A glutamate on the first helix of the target, a MarR-family transcriptional regulator from Haloarculaceae, lies within reach of two loops and the framework of the starting nanobody. Other acidic side chains surround it, and beside it is a hydrophobic patch of phenylalanine and leucine.

Target sequence: MNEVDDSILEFFASQDESLVLSPALVWYNLHDQLELIDKSHETVARRMRKLSKRGLLEKVNDGKGYYALTQKGRDYLEGDLEADDLRLSDE

Starting nanobody: DVQLQASGGGSVQAGGSLRLSCVASQNNIRLYLAGWYRQVPGSQRERVALILSGVTKYAGSVEGRFTISRDNAKNSIYLQMNNLKPEDSAVYYCRAYSRGQYWGQGTQVTVSS

The two are predicted to dock like this:
């Protein structure tokens, strides 16, 4: 988990719970509109895929590149994850 | 209903410092994407600082002098204003996005020469 990951998750958490976003829209808002990140679209897309593998985001509508924040992602942001939930598959 | 409470304004001599605070009064309002704005009468509000996670962005006129920070446990953001100048005099507002947008009540900052 890095600062870009946390920024992506908090951006989702600031939106309506039912909202889904593509990597392009996440990047456009964080990079161009808000000027909060200096990362490429490809970097954001790669981080969103990794966040989905960790269960912090979920893909919506069968690979159309839309993501939503999961309850695990919200729990991570609130510091409510238990040790087993924080285990990453990077051993 | 005002759901963000801003405080910490006041009068100070040029070169002085002030610390603004903004607290969300309800736990269901989180300060994930949040910031500070200021307005001089007769002008549009200008964005002063934004915070998202550990990432911050500042208006060029305040960069290096102002620092936005967040305390998640207190559901609060702060604006540390150092080396204040008369042109920093304004009403300061906090703003948050949490399933909608919210504005705090303004707090007056007055910087004397």
């Amino acid at each position: 988990m890095n600062e870009v990951d946390d920024s992506i998750l908090e951006f989702f958490a600031s939106q309506d719970e039912s909202l889904v976003l593509s990597p392009a829209l996440v990047w456009y808002n964080l990079h161009d509109q808000l000027e909060l990140i200096d990362k490429s679209h490809e970097t954001v897309a790669r981080r969103m895929r990794k966040l989905s593998k960790r269960g912090l985001l979920e893909k919506v509508n069968d690979g159309k590149g839309y993501y939503a924040l999961t309850q695990k992602g919200r729990d991570y942001l609130e510091g409510d994850l238990e040790a087993d939930d924080l285990r990453l598959s990077d051993e | 209903d005002v759901q963000l409470q801003a405080s910490g304004g006041g009068s100070v001599q040029a070169g002085g410092s002030l610390r603004l605070s903004c607290v969300a009064s309800q736990n269901n309002i989180r300060l994930y994407l949040a910031g500070w704005y200021r307005q001089v009468p007769g002008s549009q509000r200008e964005r002063v600082a934004l915070i998202l996670s550990g990432v911050t962005k500042y208006a060029g006129s305040v960069e290096g002098r102002f620092t936005i920070s967040r305390d998640n446990a207190k559901n609060s953001i702060y604006l540390q204003m150092n080396n204040l100048k008369p042109e920093d005099s304004a009403v300061y507002y906090c703003r948050a996005y949490s399933r909608g947008q919210y504005w705090g009540q303004g707090t007056q900052v007055t910087v004397s020469s």

Residues are numbered sequentially along each chain, not by an antibody scheme. All structures and binding outcomes here are computer predictions, not measurements. Each variant is built on the best design so far, the incumbent, and compared with it.

For the binder substitutions Val55→Arg and Lys57→Asn, both in CDR2, the predicted change in binding is an increase. Val55 lies against the target's Glu3 and Leu36, with a backbone hydrogen bond to Glu3. The longer arginine keeps Leu36, reaches the target's Ile37 and hydrogen-bonds to its Ser7, a role that suits a hydrocarbon stem with a polar tip. Asn57 trades a salt bridge with the target's Glu35 for a hydrogen bond. Their contributions cannot be separated here, and both pass into the new incumbent.

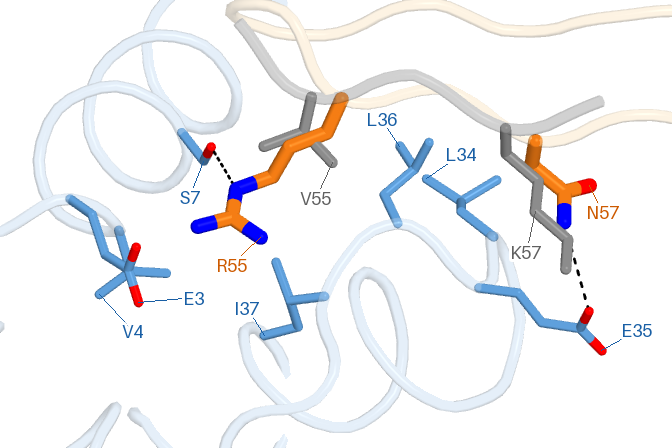
Val55→Arg and Lys57→Asn are shown with old side chains in gray, new ones in orange, and target residues including Glu3, Ser7, Glu35, Leu36 and Ile37 in blue. Only one of the repeated predictions is pictured each time, with dashes for its possible hydrogen bonds; the text follows the consensus of the predictions, so the two can differ.

With Ser98→Arg introduced in CDR3, the modelled affinity holds about steady. The serine only grazes the target's Ala13 and Ser14, whereas the arginine pairs its backbone with Ser14 and forms a salt bridge with the target's Glu17. The binder's Arg99, however, loses its own bridge to Glu17, so one arginine seems merely to relieve the other. Ser98 stays.

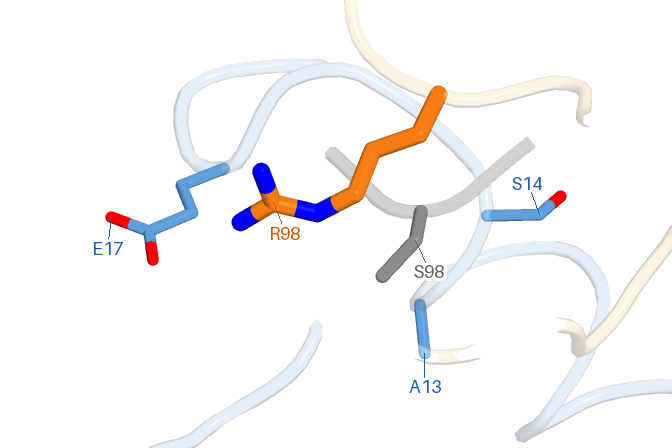
Ser98→Arg is shown with the target's Ala13, Ser14 and Glu17.

Leu50→Phe, in CDR2, is predicted to make the binder less potent than the incumbent. Either side chain rests on the target's Leu34, so the larger ring finds no new partner. A rigid aromatic group may fit this edge of the hydrophobic patch less well than leucine, which is retained.

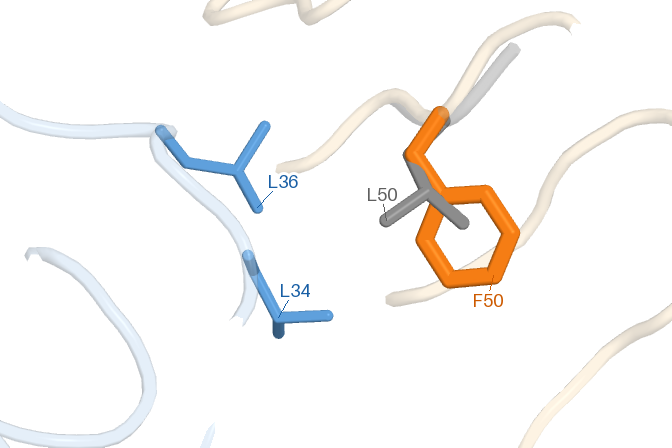
Leu50→Phe is shown with the target's Leu34 and Leu36.

In this binder, Ser53→Thr reduces computed binding. The CDR2 serine sits against the target's Asp6 and Ser7 and makes a backbone hydrogen bond to its Glu10, the central glutamate. Threonine keeps that bond and adds another to Glu10, but leaves Ser7. Its extra methyl group may be awkward so close to the helix, and an added hydrogen bond evidently guarantees no gain. The serine remains.

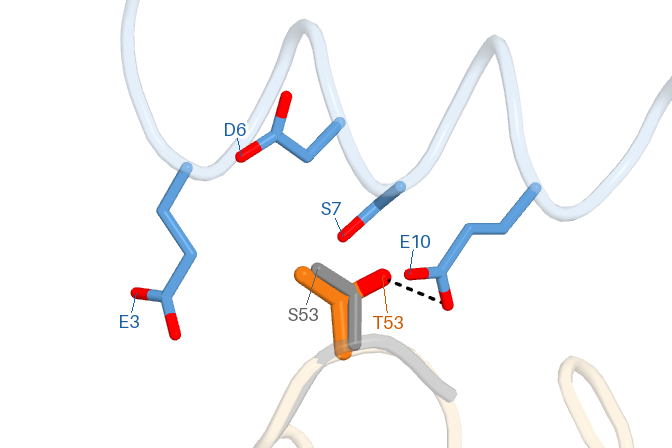
Ser53→Thr is shown with the target's Glu3, Asp6, Ser7 and Glu10.

For Tyr32→Trp together with Ser53→Pro, the predicted verdict on binding is strongly unfavorable. In the incumbent, Tyr32 of CDR1 lies against the target's Glu10, Ala13 and Leu77 and hydrogen-bonds to its Glu78. The variant cannot be placed reliably on the target, so its contacts are unknown. Tryptophan may be too bulky, and proline lacks the backbone NH that position 53 probably offers to Glu10, but either could be responsible. Both are discarded.

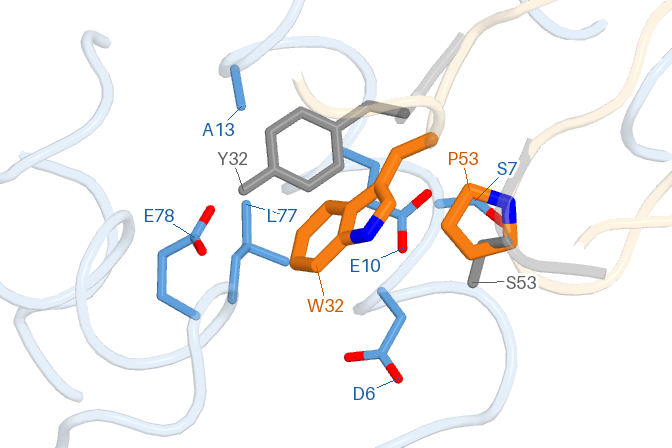
Tyr32→Trp and Ser53→Pro are laid onto the incumbent's pose, beside the target's Asp6, Ser7, Glu10, Ala13, Leu77 and Glu78.

The result for Arg99→Gly, in CDR3, is that predicted binding improves. Arg99 forms a salt bridge with the target's Glu17, but also brings its positive charge close to the target's Arg74. Glycine gives up both interactions, and the hydrogen bond between the backbones shifts from the target's Ala13 to its Ser14. Relief of repulsion, perhaps helped by a more pliable backbone, appears to outweigh the lost bridge. This variant becomes the incumbent.

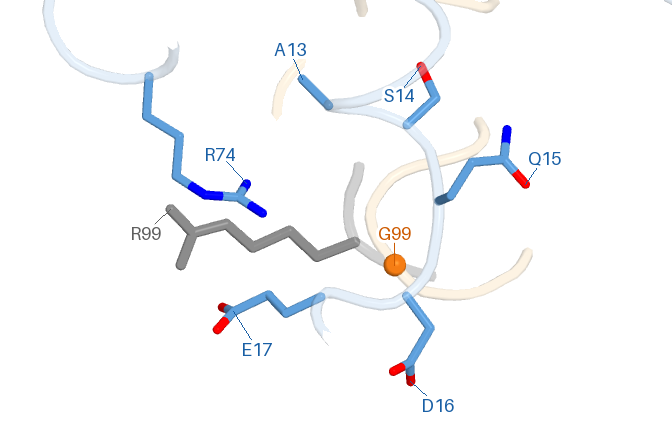
Arg99→Gly is shown with the target's Ala13 through Glu17 and Arg74.

For Asn57→Lys, the computed change in binding is essentially none. Restoring the original lysine brings back the salt bridge with the target's Glu35 in place of a hydrogen bond, and the two seem to be of similar value. The reversion also suggests that Arg55 supplied most of the earlier CDR2 gain. The incumbent keeps Asn57.

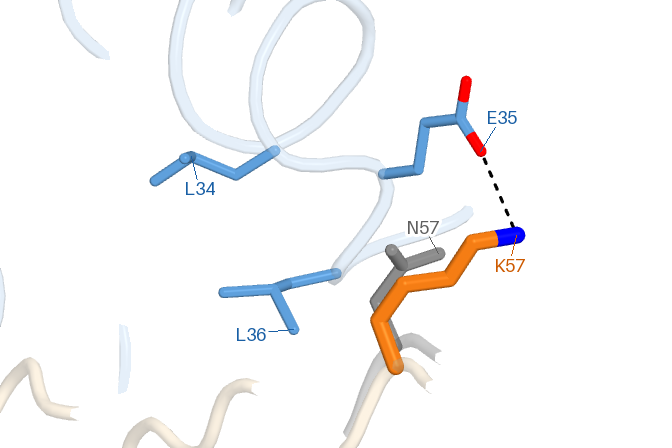
Asn57→Lys is shown with the target's Leu34, Glu35 and Leu36.

With Leu52→Val and Asn57→His introduced, the predicted affinity falls steeply. Leu52 of CDR2 nestles among the target's Ser7, Glu10, Phe11 and Leu36, spanning helix and loop, and the variant yields no trustworthy complex for comparison. Valine may be too short to fill that space, although a contribution from the histidine cannot be excluded. Neither is kept.

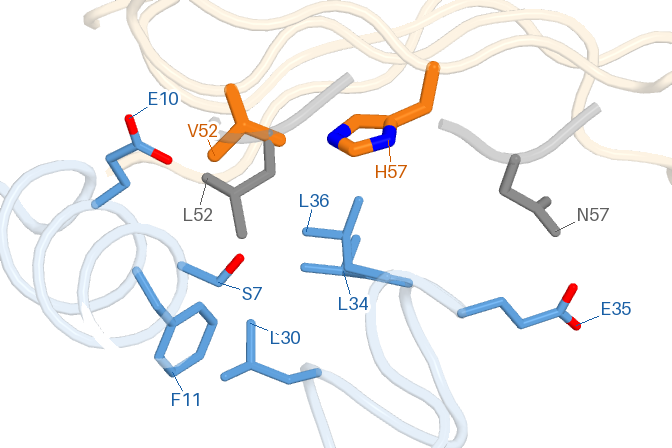
Leu52→Val and Asn57→His are shown with target residues including Ser7, Glu10, Phe11, Glu35 and Leu36.

Tyr32→Phe is expected to leave the binder about as potent as the incumbent. Removing the hydroxyl removes the hydrogen bond to the target's Glu78, while the ring still covers its Glu10, Ala13 and Leu77. The ring therefore seems to do most of the work at this position. With nothing gained, tyrosine stays.

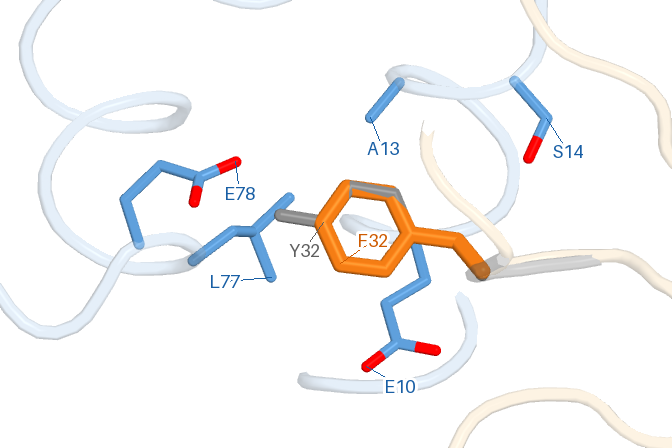
Tyr32→Phe is shown with the target's Glu10, Ala13, Ser14, Leu77 and Glu78.

In CDR2, Thr56→Trp reduces predicted binding. Neither residue does more than brush the target's Glu35 and Leu36, but their neighbors change partners. The binder's Arg55 loses its hydrogen bond to the target's Ser7 and gains a salt bridge with its Asp38, while the binder's Ser53 no longer nestles against the target's Glu10. The bulky indole may disturb the seating of the loop, and it is not adopted.

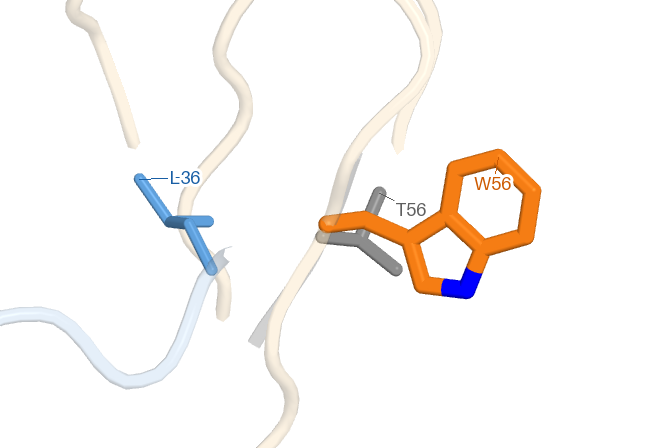
Thr56→Trp is shown with the target's Leu36.

For Leu33→Ile in CDR1 with Leu50→Met in CDR2, the computed verdict on binding is heavily unfavorable. Isoleucine keeps the leucine's contacts with the target's Phe11, Ser14 and Leu34, but loses the backbone hydrogen bond to Ser14. Methionine largely withdraws from Leu34. Branching near the backbone and looser packing could both contribute, and their shares are unknown. Both leucines remain.

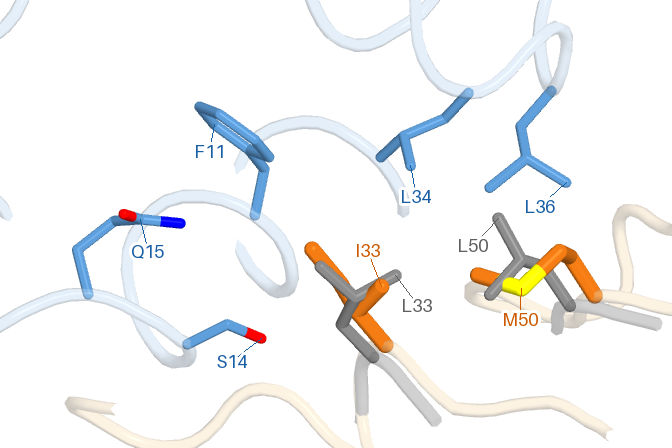
Leu33→Ile and Leu50→Met are shown with the target's Phe11, Ser14, Gln15, Leu34 and Leu36.

The upshot of Asn57→Arg is that modelled binding holds roughly steady. Like lysine, arginine replaces the hydrogen bond to the target's Glu35 with a salt bridge. A charge pair must repay the cost of shedding water, which may be why it does no better than the neutral amide. The incumbent is unchanged.

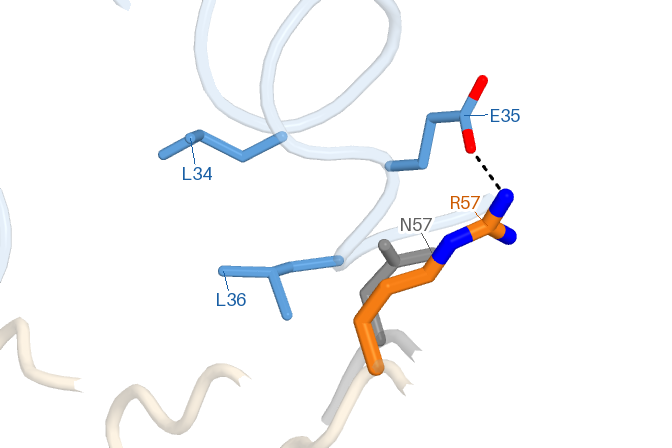
Asn57→Arg is shown with the target's Leu34, Glu35 and Leu36.

For Ser98→Tyr, the predicted change in binding is negligible. The serine now only skims the target's Ser14, while tyrosine leans on its Ala13. Since arginine also made little difference, position 98 probably lies on the rim, where added contact is worth little. Serine is kept.

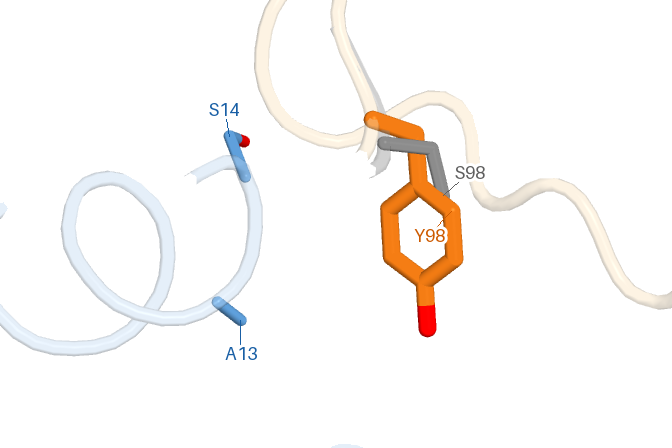
Ser98→Tyr is shown with the target's Ala13 and Ser14.

With Tyr32→His introduced, the computed affinity falls. Histidine still meets the target's Glu10, Ala13 and Leu77, also touches its Ser14, and hydrogen-bonds to Glu10 instead of Glu78. Next door, the binder's Leu33 loses its contact with the target's Phe11 and its backbone bond to Ser14. Phenylalanine gave up the Glu78 bond without penalty, so the likelier cause is that a smaller, more polar ring seats CDR1 differently. Tyrosine is retained.

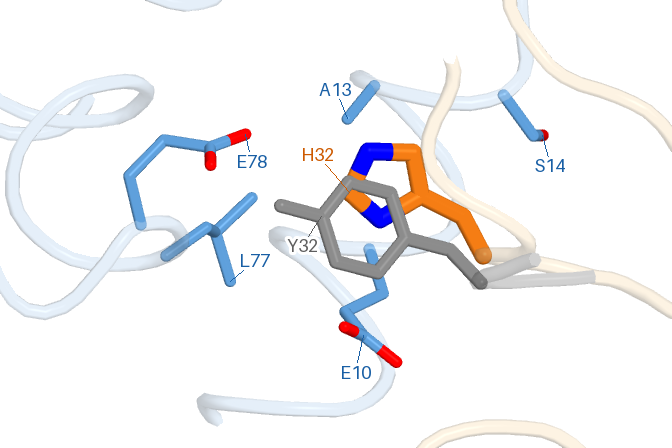
Tyr32→His is shown with the target's Glu10, Ala13, Ser14, Leu77 and Glu78.

Leu52→Asp is predicted to render the binder far less potent than the incumbent. The leucine's contacts with the target's Ser7, Glu10, Phe11 and Leu36 give way to a complex too uncertain to interpret. Aspartate would remove hydrophobic surface and bury a negative charge beside Glu10, which plausibly explains the loss. Leucine stays.

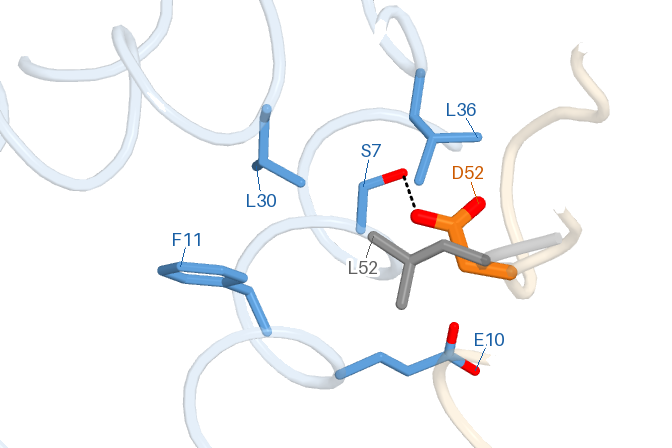
Leu52→Asp is shown with the target's Ser7, Glu10, Phe11, Leu30 and Leu36.

In CDR3, Tyr97→Phe does not appreciably alter predicted binding. Tyrosine scarcely reaches the target's Ser14, and phenylalanine makes a backbone hydrogen bond to it. The hydroxyl appears dispensable, but its removal brings no advantage and is not carried forward.

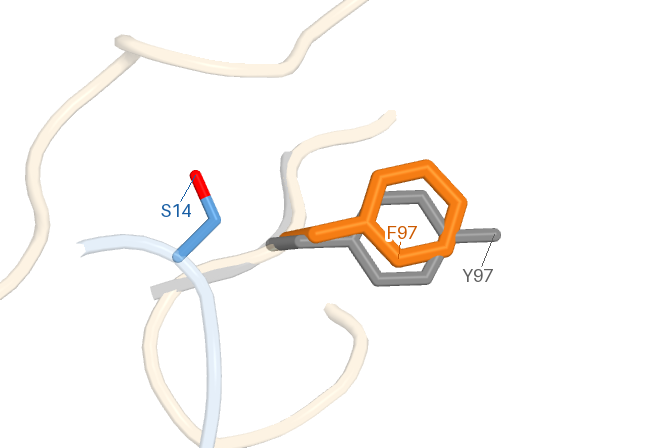
Tyr97→Phe is shown with the target's Ser14.

For Leu31→Ile, in CDR1, the modelled verdict on binding is favorable. Neither residue has a lasting contact with the target, so direct contacts do not explain the gain. Elsewhere, the binder's Tyr97 settles on the target's Ser14, and the binder's Gly99 and Gly100 gain backbone hydrogen bonds with the target's Ala13 and Ser14, respectively. Meanwhile the binder's Arg30 and Tyr32 lose their polar links to the target's Glu78, and the binder's Leu33 leaves the target's Phe11. Isoleucine may repack the loop so that CDR3 sits closer to the helix, and it is kept.

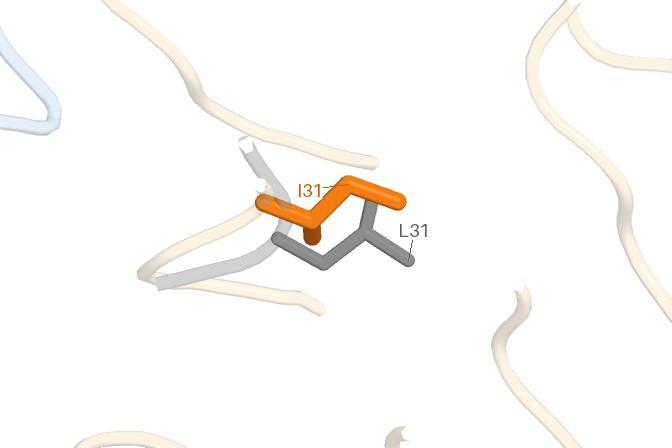
Leu31→Ile is shown alone, with no target residue near enough to be drawn.

The best design overall thus carries Leu31→Ile, Val55→Arg, Lys57→Asn and Arg99→Gly. It is predicted to bind far better than the starting nanobody, although confidence in its modelled interface is only moderate.

Final nanobody: DVQLQASGGGSVQAGGSLRLSCVASQNNIRIYLAGWYRQVPGSQRERVALILSGRTNYAGSVEGRFTISRDNAKNSIYLQMNNLKPEDSAVYYCRAYSGGQYWGQGTQVTVSS

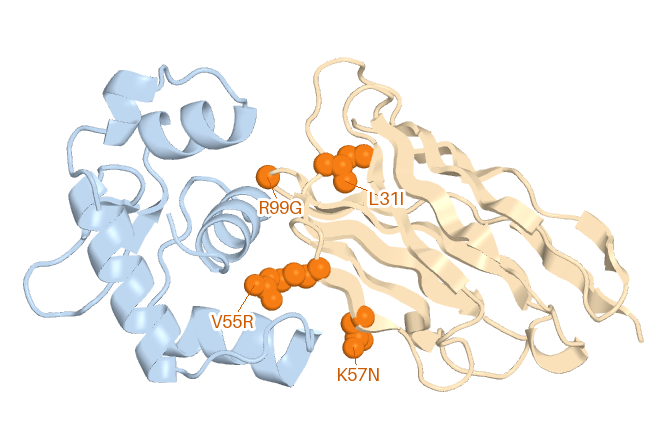
The whole final complex is shown with the target in pale blue, the binder in pale orange and the side chains that differ from the start as orange spheres.

Against this target, the predictions favor a closely fitted hydrophobic center with polar contacts around it. In the binder, that means leucine at 52 between the target's helix and its Leu36, leucines at 33 and 50 against its Leu34, and tyrosine or phenylalanine at 32 over its Ala13 and Leu77. The target's Glu10 is met by the binder's framework Arg70 and by the backbone at position 53, where serine is preferred to threonine. Arginine suits position 55, glycine at 99 lets the CDR3 backbone engage the target without a charge near its Arg74, and isoleucine at 31 seems to help indirectly. Binder position 57 accepts asparagine, lysine or arginine, and positions 97 and 98 tolerate the substitutions tried.

The predictions disfavor aspartate at binder position 52, histidine at 32 and bulky aromatics at 50 or 56. They also strongly disfavor the pairs Trp32 with Pro53, Val52 with His57, and Ile33 with Met50, without singling out either member. Although the site is acidic, extra salt bridges bring no evident predicted benefit, and preserving the packing and backbone hydrogen bonds appears to matter more.